# Substitutions in a minibinder against archaeal ribosomal protein eS24

The target is the small ribosomal subunit protein eS24 from an unclassified Candidatus Bathyarchaeota archaeon. Its site comprises loop residues L13 and L14, strand residues N11, E15, R16, L54 and H70, and helical residues N77, Y80 and L81.

Target sequence: MDIEVLEEFYNPLLERREVRFQVKHPGSATPERFKVRQALREVFNVDLDRLFILRLVTKTGMNVSEGICHIYENPENVKYLVPRHIYVKNLPPEERAKLKEAR

Starting binder, 79 residues: SEEEERQRLIRRLRRKMREARRLLGKVKSKYEPKIRRTLRYIQQILDSGMEIPVELLKEAIGLLIMYIDQLEEEIRAAQ

In silico complex, binder last:
């Protein structure tokens, strides 16, 4: 898959980079959110605990997905700023499954 | 309504700002320059006259809660 950064904005209040990006996945099914998160980590060279995907939407009939991610300068801020439903969606599939079983 | 929720969040945000300022007076915090910069940014947003997104208000409140927790910890450590 190929990642293209479309826009990047720095939010000085929240100390986070707000990124709009595009994923091109020719010949592939829609990429899983955690795999996209790992690819974004490589692009930005940051730890996963600083990077969260807010939205990832695949255009119907296309091998292109668009999304928004936030990259936090301080991982300590994550527990105060990232809503739980977003945090859970960003977990590896195994860990999401464990949370569903524990309900 | 959304406007009622926005006004409620603005009131809560202002209370958290006052609480943070009060705690800064109780301890010599290594975070003080950063916290005061944050308070200045929030005040500028509140003074902008623009409609503030509900999510931004929630995020700002969360950030202030983090700083309040840090200040309270520093106050306890200074006993």

All structures here are models, and every effect on binding is predicted from them rather than measured. Substitutions are always in the binder. Each mutant is built on and compared with the reference, the best design so far, which is initially the starting binder.

## K34Y, Y41M and A60V

This mutant is predicted to bind far more weakly. In the reference, binder helix 2 supplies K34, salt-bridged to target E15, and Y41, resting on target P12 and L13. A60, on helix 3, only grazes the target loop. The mutant has no reliable docked structure, and the three effects cannot be separated.

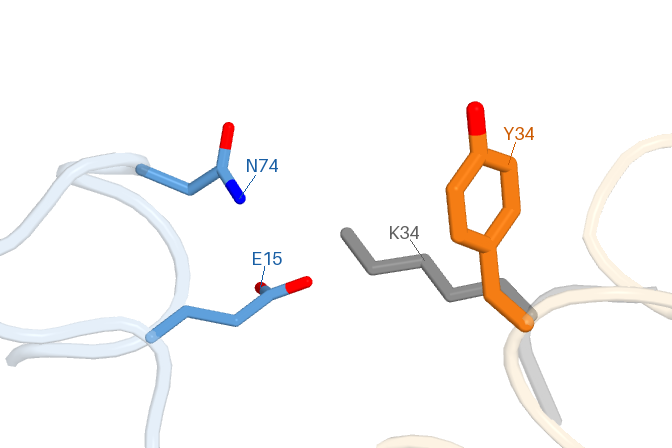
K34Y near target E15 and N74, overlaid on the reference pose, with the old side chain gray, the new one orange and target residues blue. In every panel, a dashed line is a polar contact in that particular model; a bond that most other predictions lack is treated as absent in the text.

## K34E, M66A and D69P

The modelled interaction gets much weaker, and docking is uncertain. Glutamate could repel target E15, alanine gives up M66's bulk against target N77 and Y80, and proline cannot make D69's hydrogen bond to Y80. Any of these could contribute.

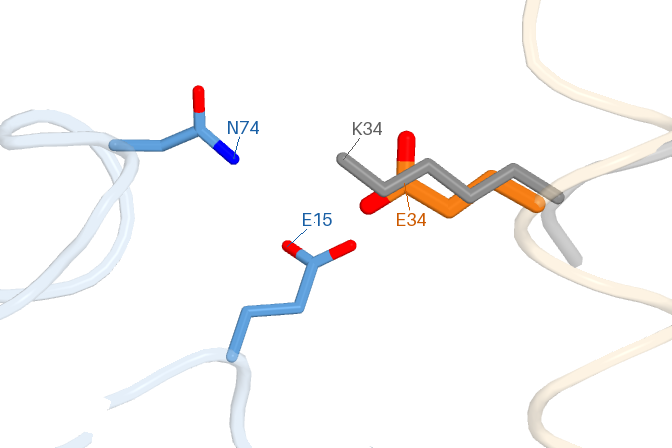
K34E near target E15 and N74, overlaid on the reference pose.

## Q70K

Q70K is predicted to improve binding and enters the reference. The glutamine on helix 3 has no stable partner, whereas lysine forms a salt bridge with target E76, a likely source of the gain.

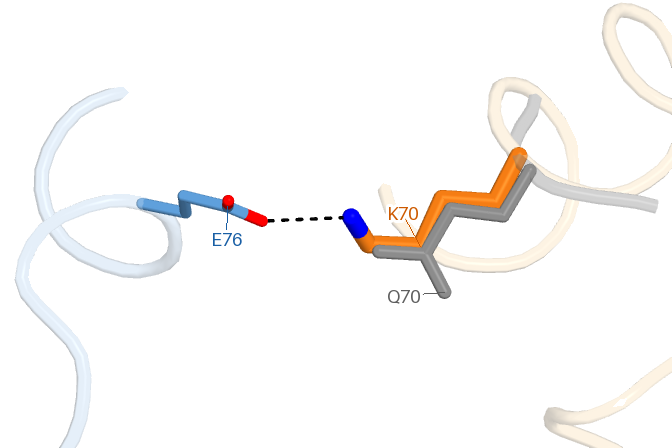
Q70K with target E76.

## I65F

Predicted binding is essentially unchanged by I65F. Both side chains pack against target Y80, so an aromatic ring seems to add little, and isoleucine stays.

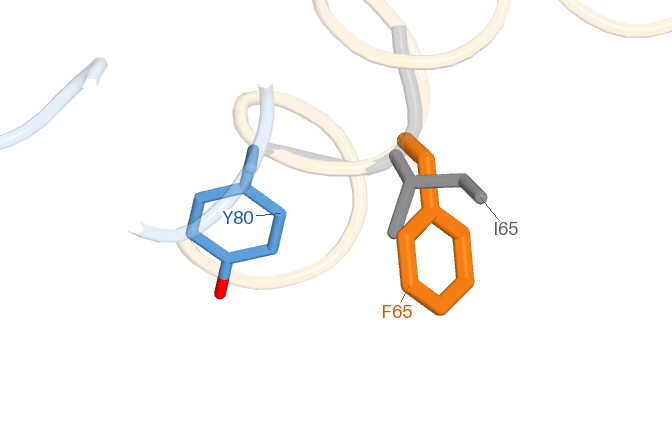
I65F with target Y80.

## K34D, Y41K and I42V

Together, these are predicted to impair binding. The bridge-forming lysine becomes an acid near target E15, while two residues covering target L13 become charged or smaller. Without a dependable pose, the cause stays open.

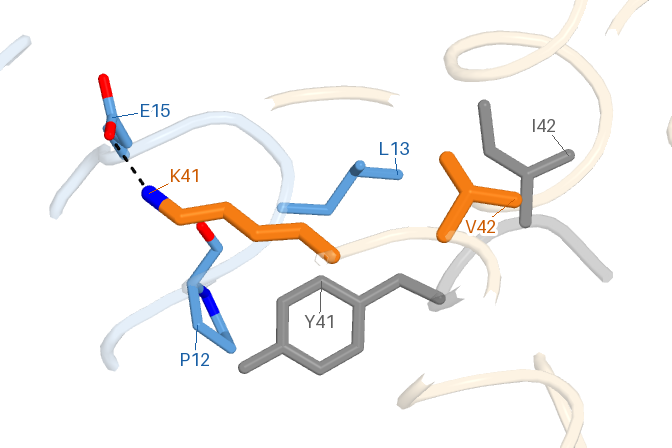
Y41K and I42V with target P12, L13 and E15.

## E59A

With E59A, the modelled interaction holds about level, so it is not adopted. Alanine still touches target L14 but loses the salt bridge to target R16, which binder E55 takes over, perhaps compensating. Binder R37 also loses a bridge to target E15.

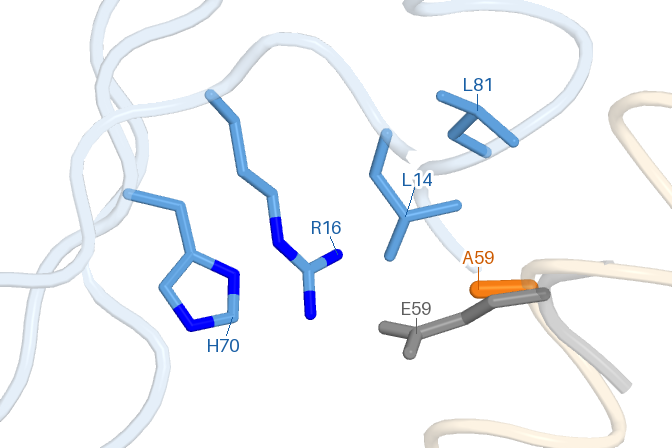
E59A with target L14, R16, H70 and L81.

## M66L

M66L makes little difference to predicted binding. Leucine, a hydrophobe of similar size, covers target N77 and Y80 as methionine does. The reference keeps M66.

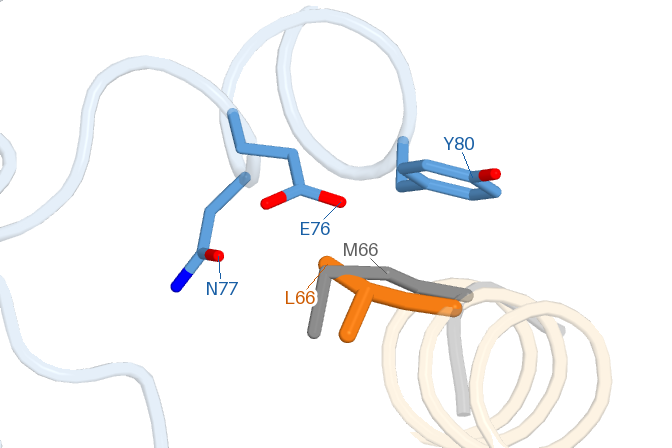
M66L with target E76, N77 and Y80.

## I65Q

Predicted binding stays about the same, and I65 remains. Glutamine only brushes target Y80, suggesting that close packing from this position is not essential.

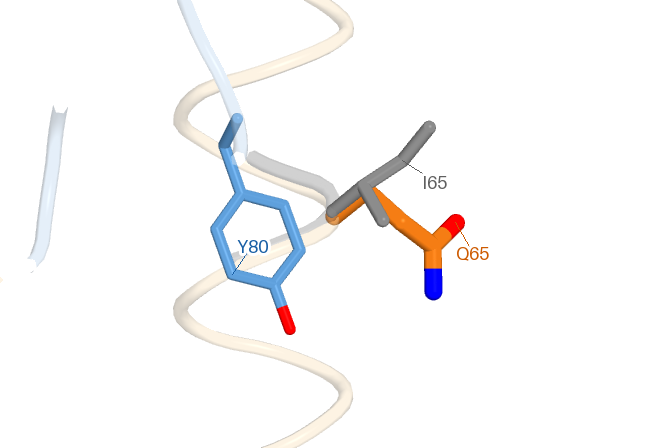
I65Q with target Y80.

## K34M

The K34M mutant is predicted to bind more weakly and cannot be docked with confidence. Methionine has roughly lysine's length without its charge, so this single substitution points to the salt bridge with target E15 as important.

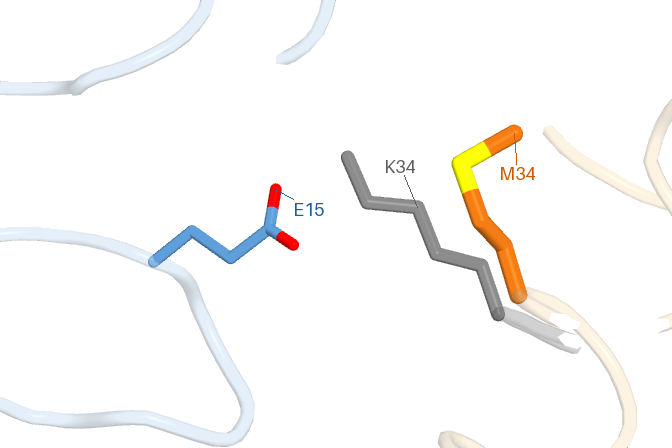
K34M with target E15.

## E59L

E59L is predicted to impair binding severely, leaving no trustworthy pose. Glutamate packs on target L14 and pairs with R16. Since alanine is tolerated, lost charge alone is a poor explanation; a branched hydrophobe may crowd this spot.

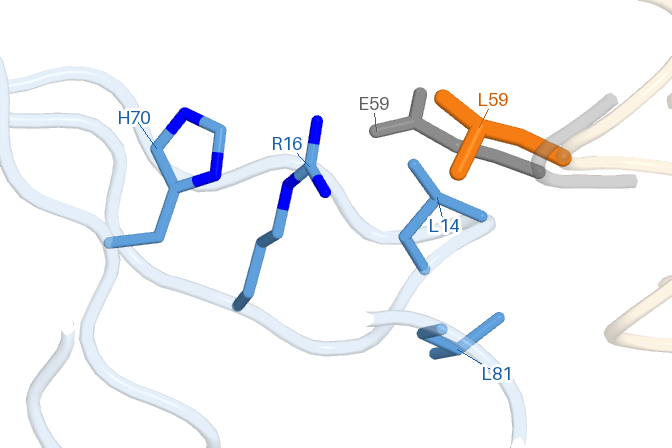
E59L with target L14, R16, H70 and L81.

## D69P

On its own, D69P leaves predicted binding much as it is and is not kept. The hydrogen bond and packing with target Y80 disappear, while binder L63 gains contact with target L14 and L81, possibly offsetting the loss. This shifts suspicion in the earlier triple mutant toward K34E and M66A.

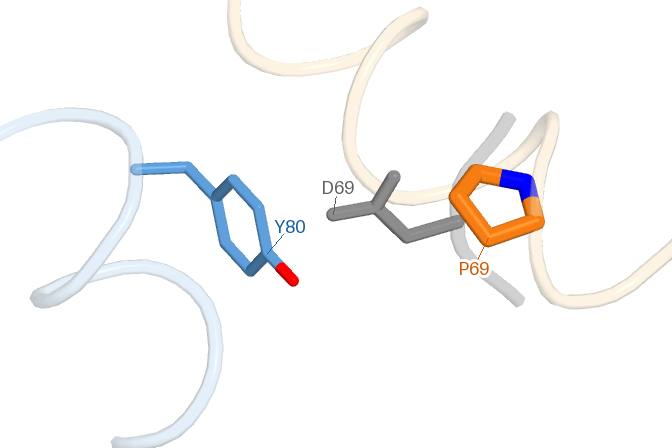
D69P with target Y80.

## A60M

The modelled interaction gets stronger with A60M, which is carried forward. Alanine makes no lasting contact, but the longer methionine reaches target L13. Covering that leucine apparently outweighs the loss of binder I42's contact with it and of R37's bridge to target E15.

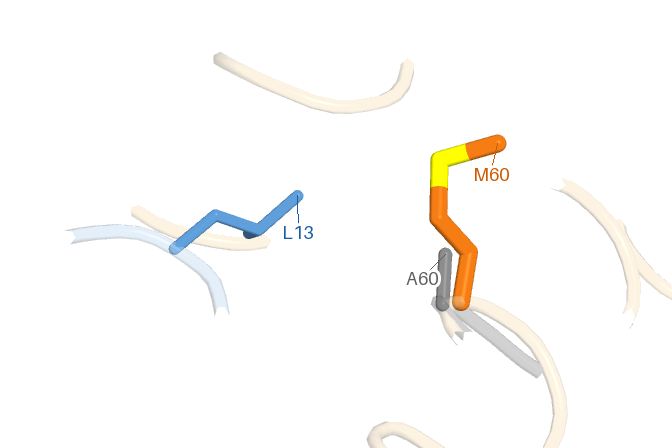
A60M with target L13.

## I65S

This substitution is predicted to impair binding. Serine still touches target Y80, so the contacts do not explain the drop. Its small size or modest helix propensity might, given that phenylalanine and glutamine are tolerated.

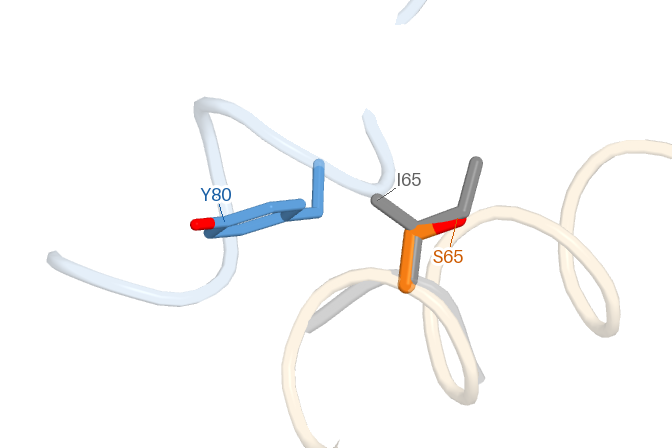
I65S with target Y80.

## Y41V

The Y41V mutant is predicted to bind more tightly and becomes the reference. Both residues pack on target L13, so the contacts offer no clear reason. A compact hydrophobe may simply fit better now that M60 shares that leucine.

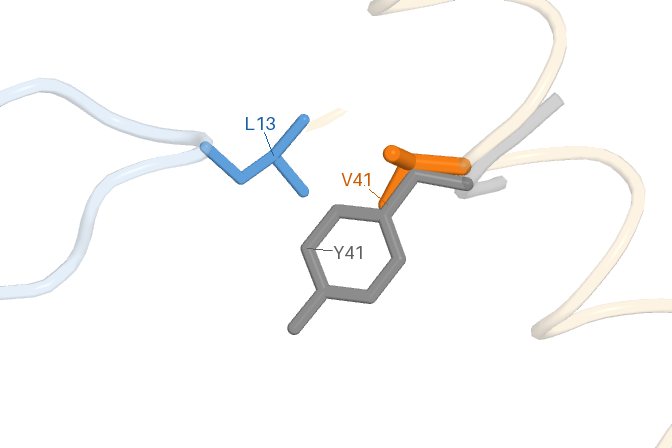
Y41V with target L13.

## E59K

The modelled interaction weakens sharply, with no convincing docked arrangement. Lysine puts a positive charge where glutamate pairs with target R16. Repulsion is plausible, as is the crowding suspected for leucine.

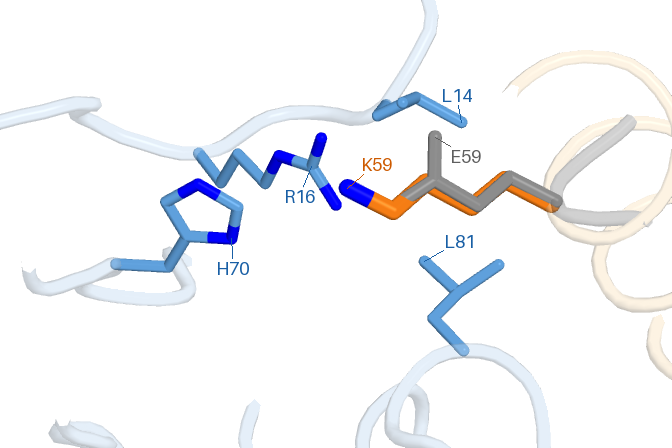
E59K near target L14, R16, H70 and L81, overlaid on the reference pose.

## E73A

E73A has no appreciable effect on predicted binding. Neither residue at this helix 3 position holds a contact with the target, and glutamate is retained.

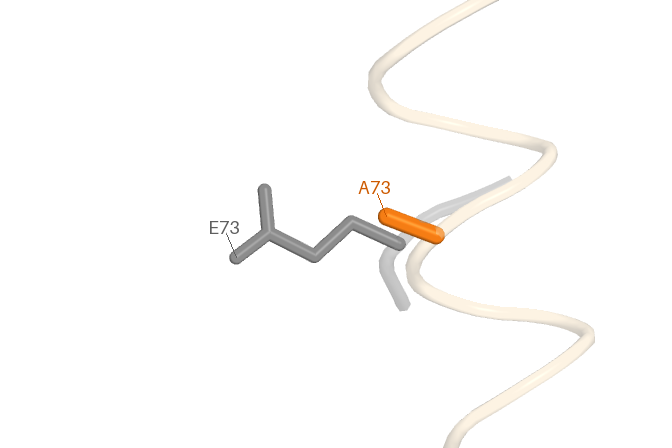
E73A, with no target residue close enough to draw.

## T38D, L56Y and E59A

This combination is predicted to improve binding, and all three substitutions are kept. L56 has no regular partner, whereas Y56 hydrogen-bonds to target N11 and packs on L13 and L14. D38 sits against target L13, which threonine only skims. A59 keeps the L14 contact, and binder E55 again takes over target R16. Binder I42 returns to L13, and L63 gains L14.

Tyrosine's ring and hydroxyl suit a hydrophobic loop with a polar neighbor, but no mutant isolates its contribution. E59A alone was neutral in an earlier reference.

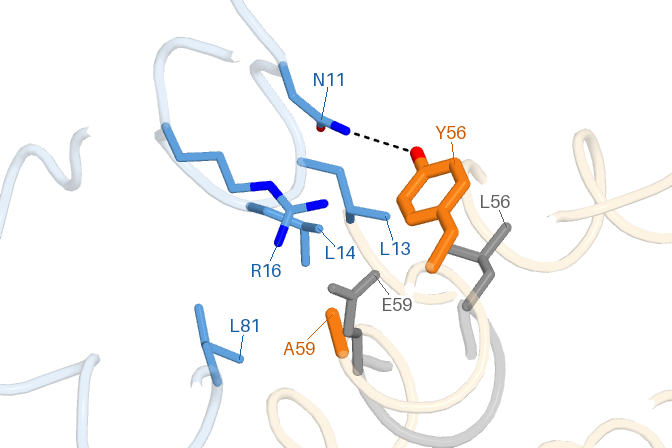
E59A and L56Y with target N11, L13, L14, R16 and L81.

## D38Y

D38Y is predicted to bind far more weakly. Tyrosine keeps the packing on target L13 and even adds a hydrogen bond to E15, so the contacts do not account for the loss. Its bulk may disturb the fit around the loop.

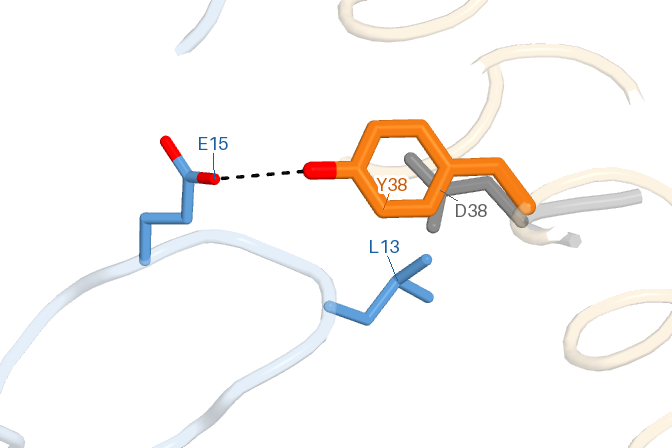
D38Y with target L13 and E15.

## The final design

The best design carries T38D, Y41V, L56Y, E59A, A60M and Q70K. It has a confidently modelled interface and is predicted to bind far more tightly than the starting binder.

Final sequence: SEEEERQRLIRRLRRKMREARRLLGKVKSKYEPKIRRDLRVIQQILDSGMEIPVEYLKAMIGLLIMYIDKLEEEIRAAQ

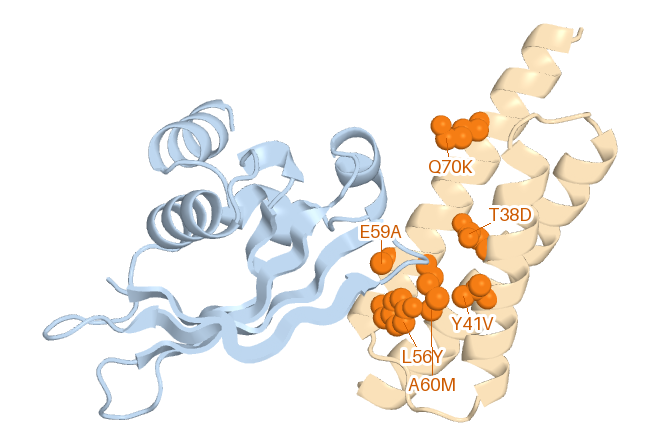
The final complex, with the target pale blue, the binder pale orange and side chains that differ from the start as orange spheres.

## What this target wants from a binder

The predictions favor close, mostly hydrophobic coverage of target L13 and L14. Binder D38, V41, I42 and M60 surround L13, A59 touches L14, and Y56 and L63 reach both. Size preferences are local: compact valine at 41, long methionine at 60, and a small residue rather than tyrosine at 38.

Around that patch, the models favor lysine at 34 for target E15 and an acid for target R16, supplied by E55 or E59. Every mutant lacking K34 is predicted to bind more weakly. Lysine is also favored at 70, although its bridge to target E76 is not among the final design's contacts.

Binder I65, M66 and D69 cover target Y80, and this side appears more forgiving, accepting phenylalanine or glutamine at 65, leucine at 66 and even proline at 69. The predictions argue against removing the charge at 34, and against tyrosine at 38, leucine or lysine at 59, and serine at 65.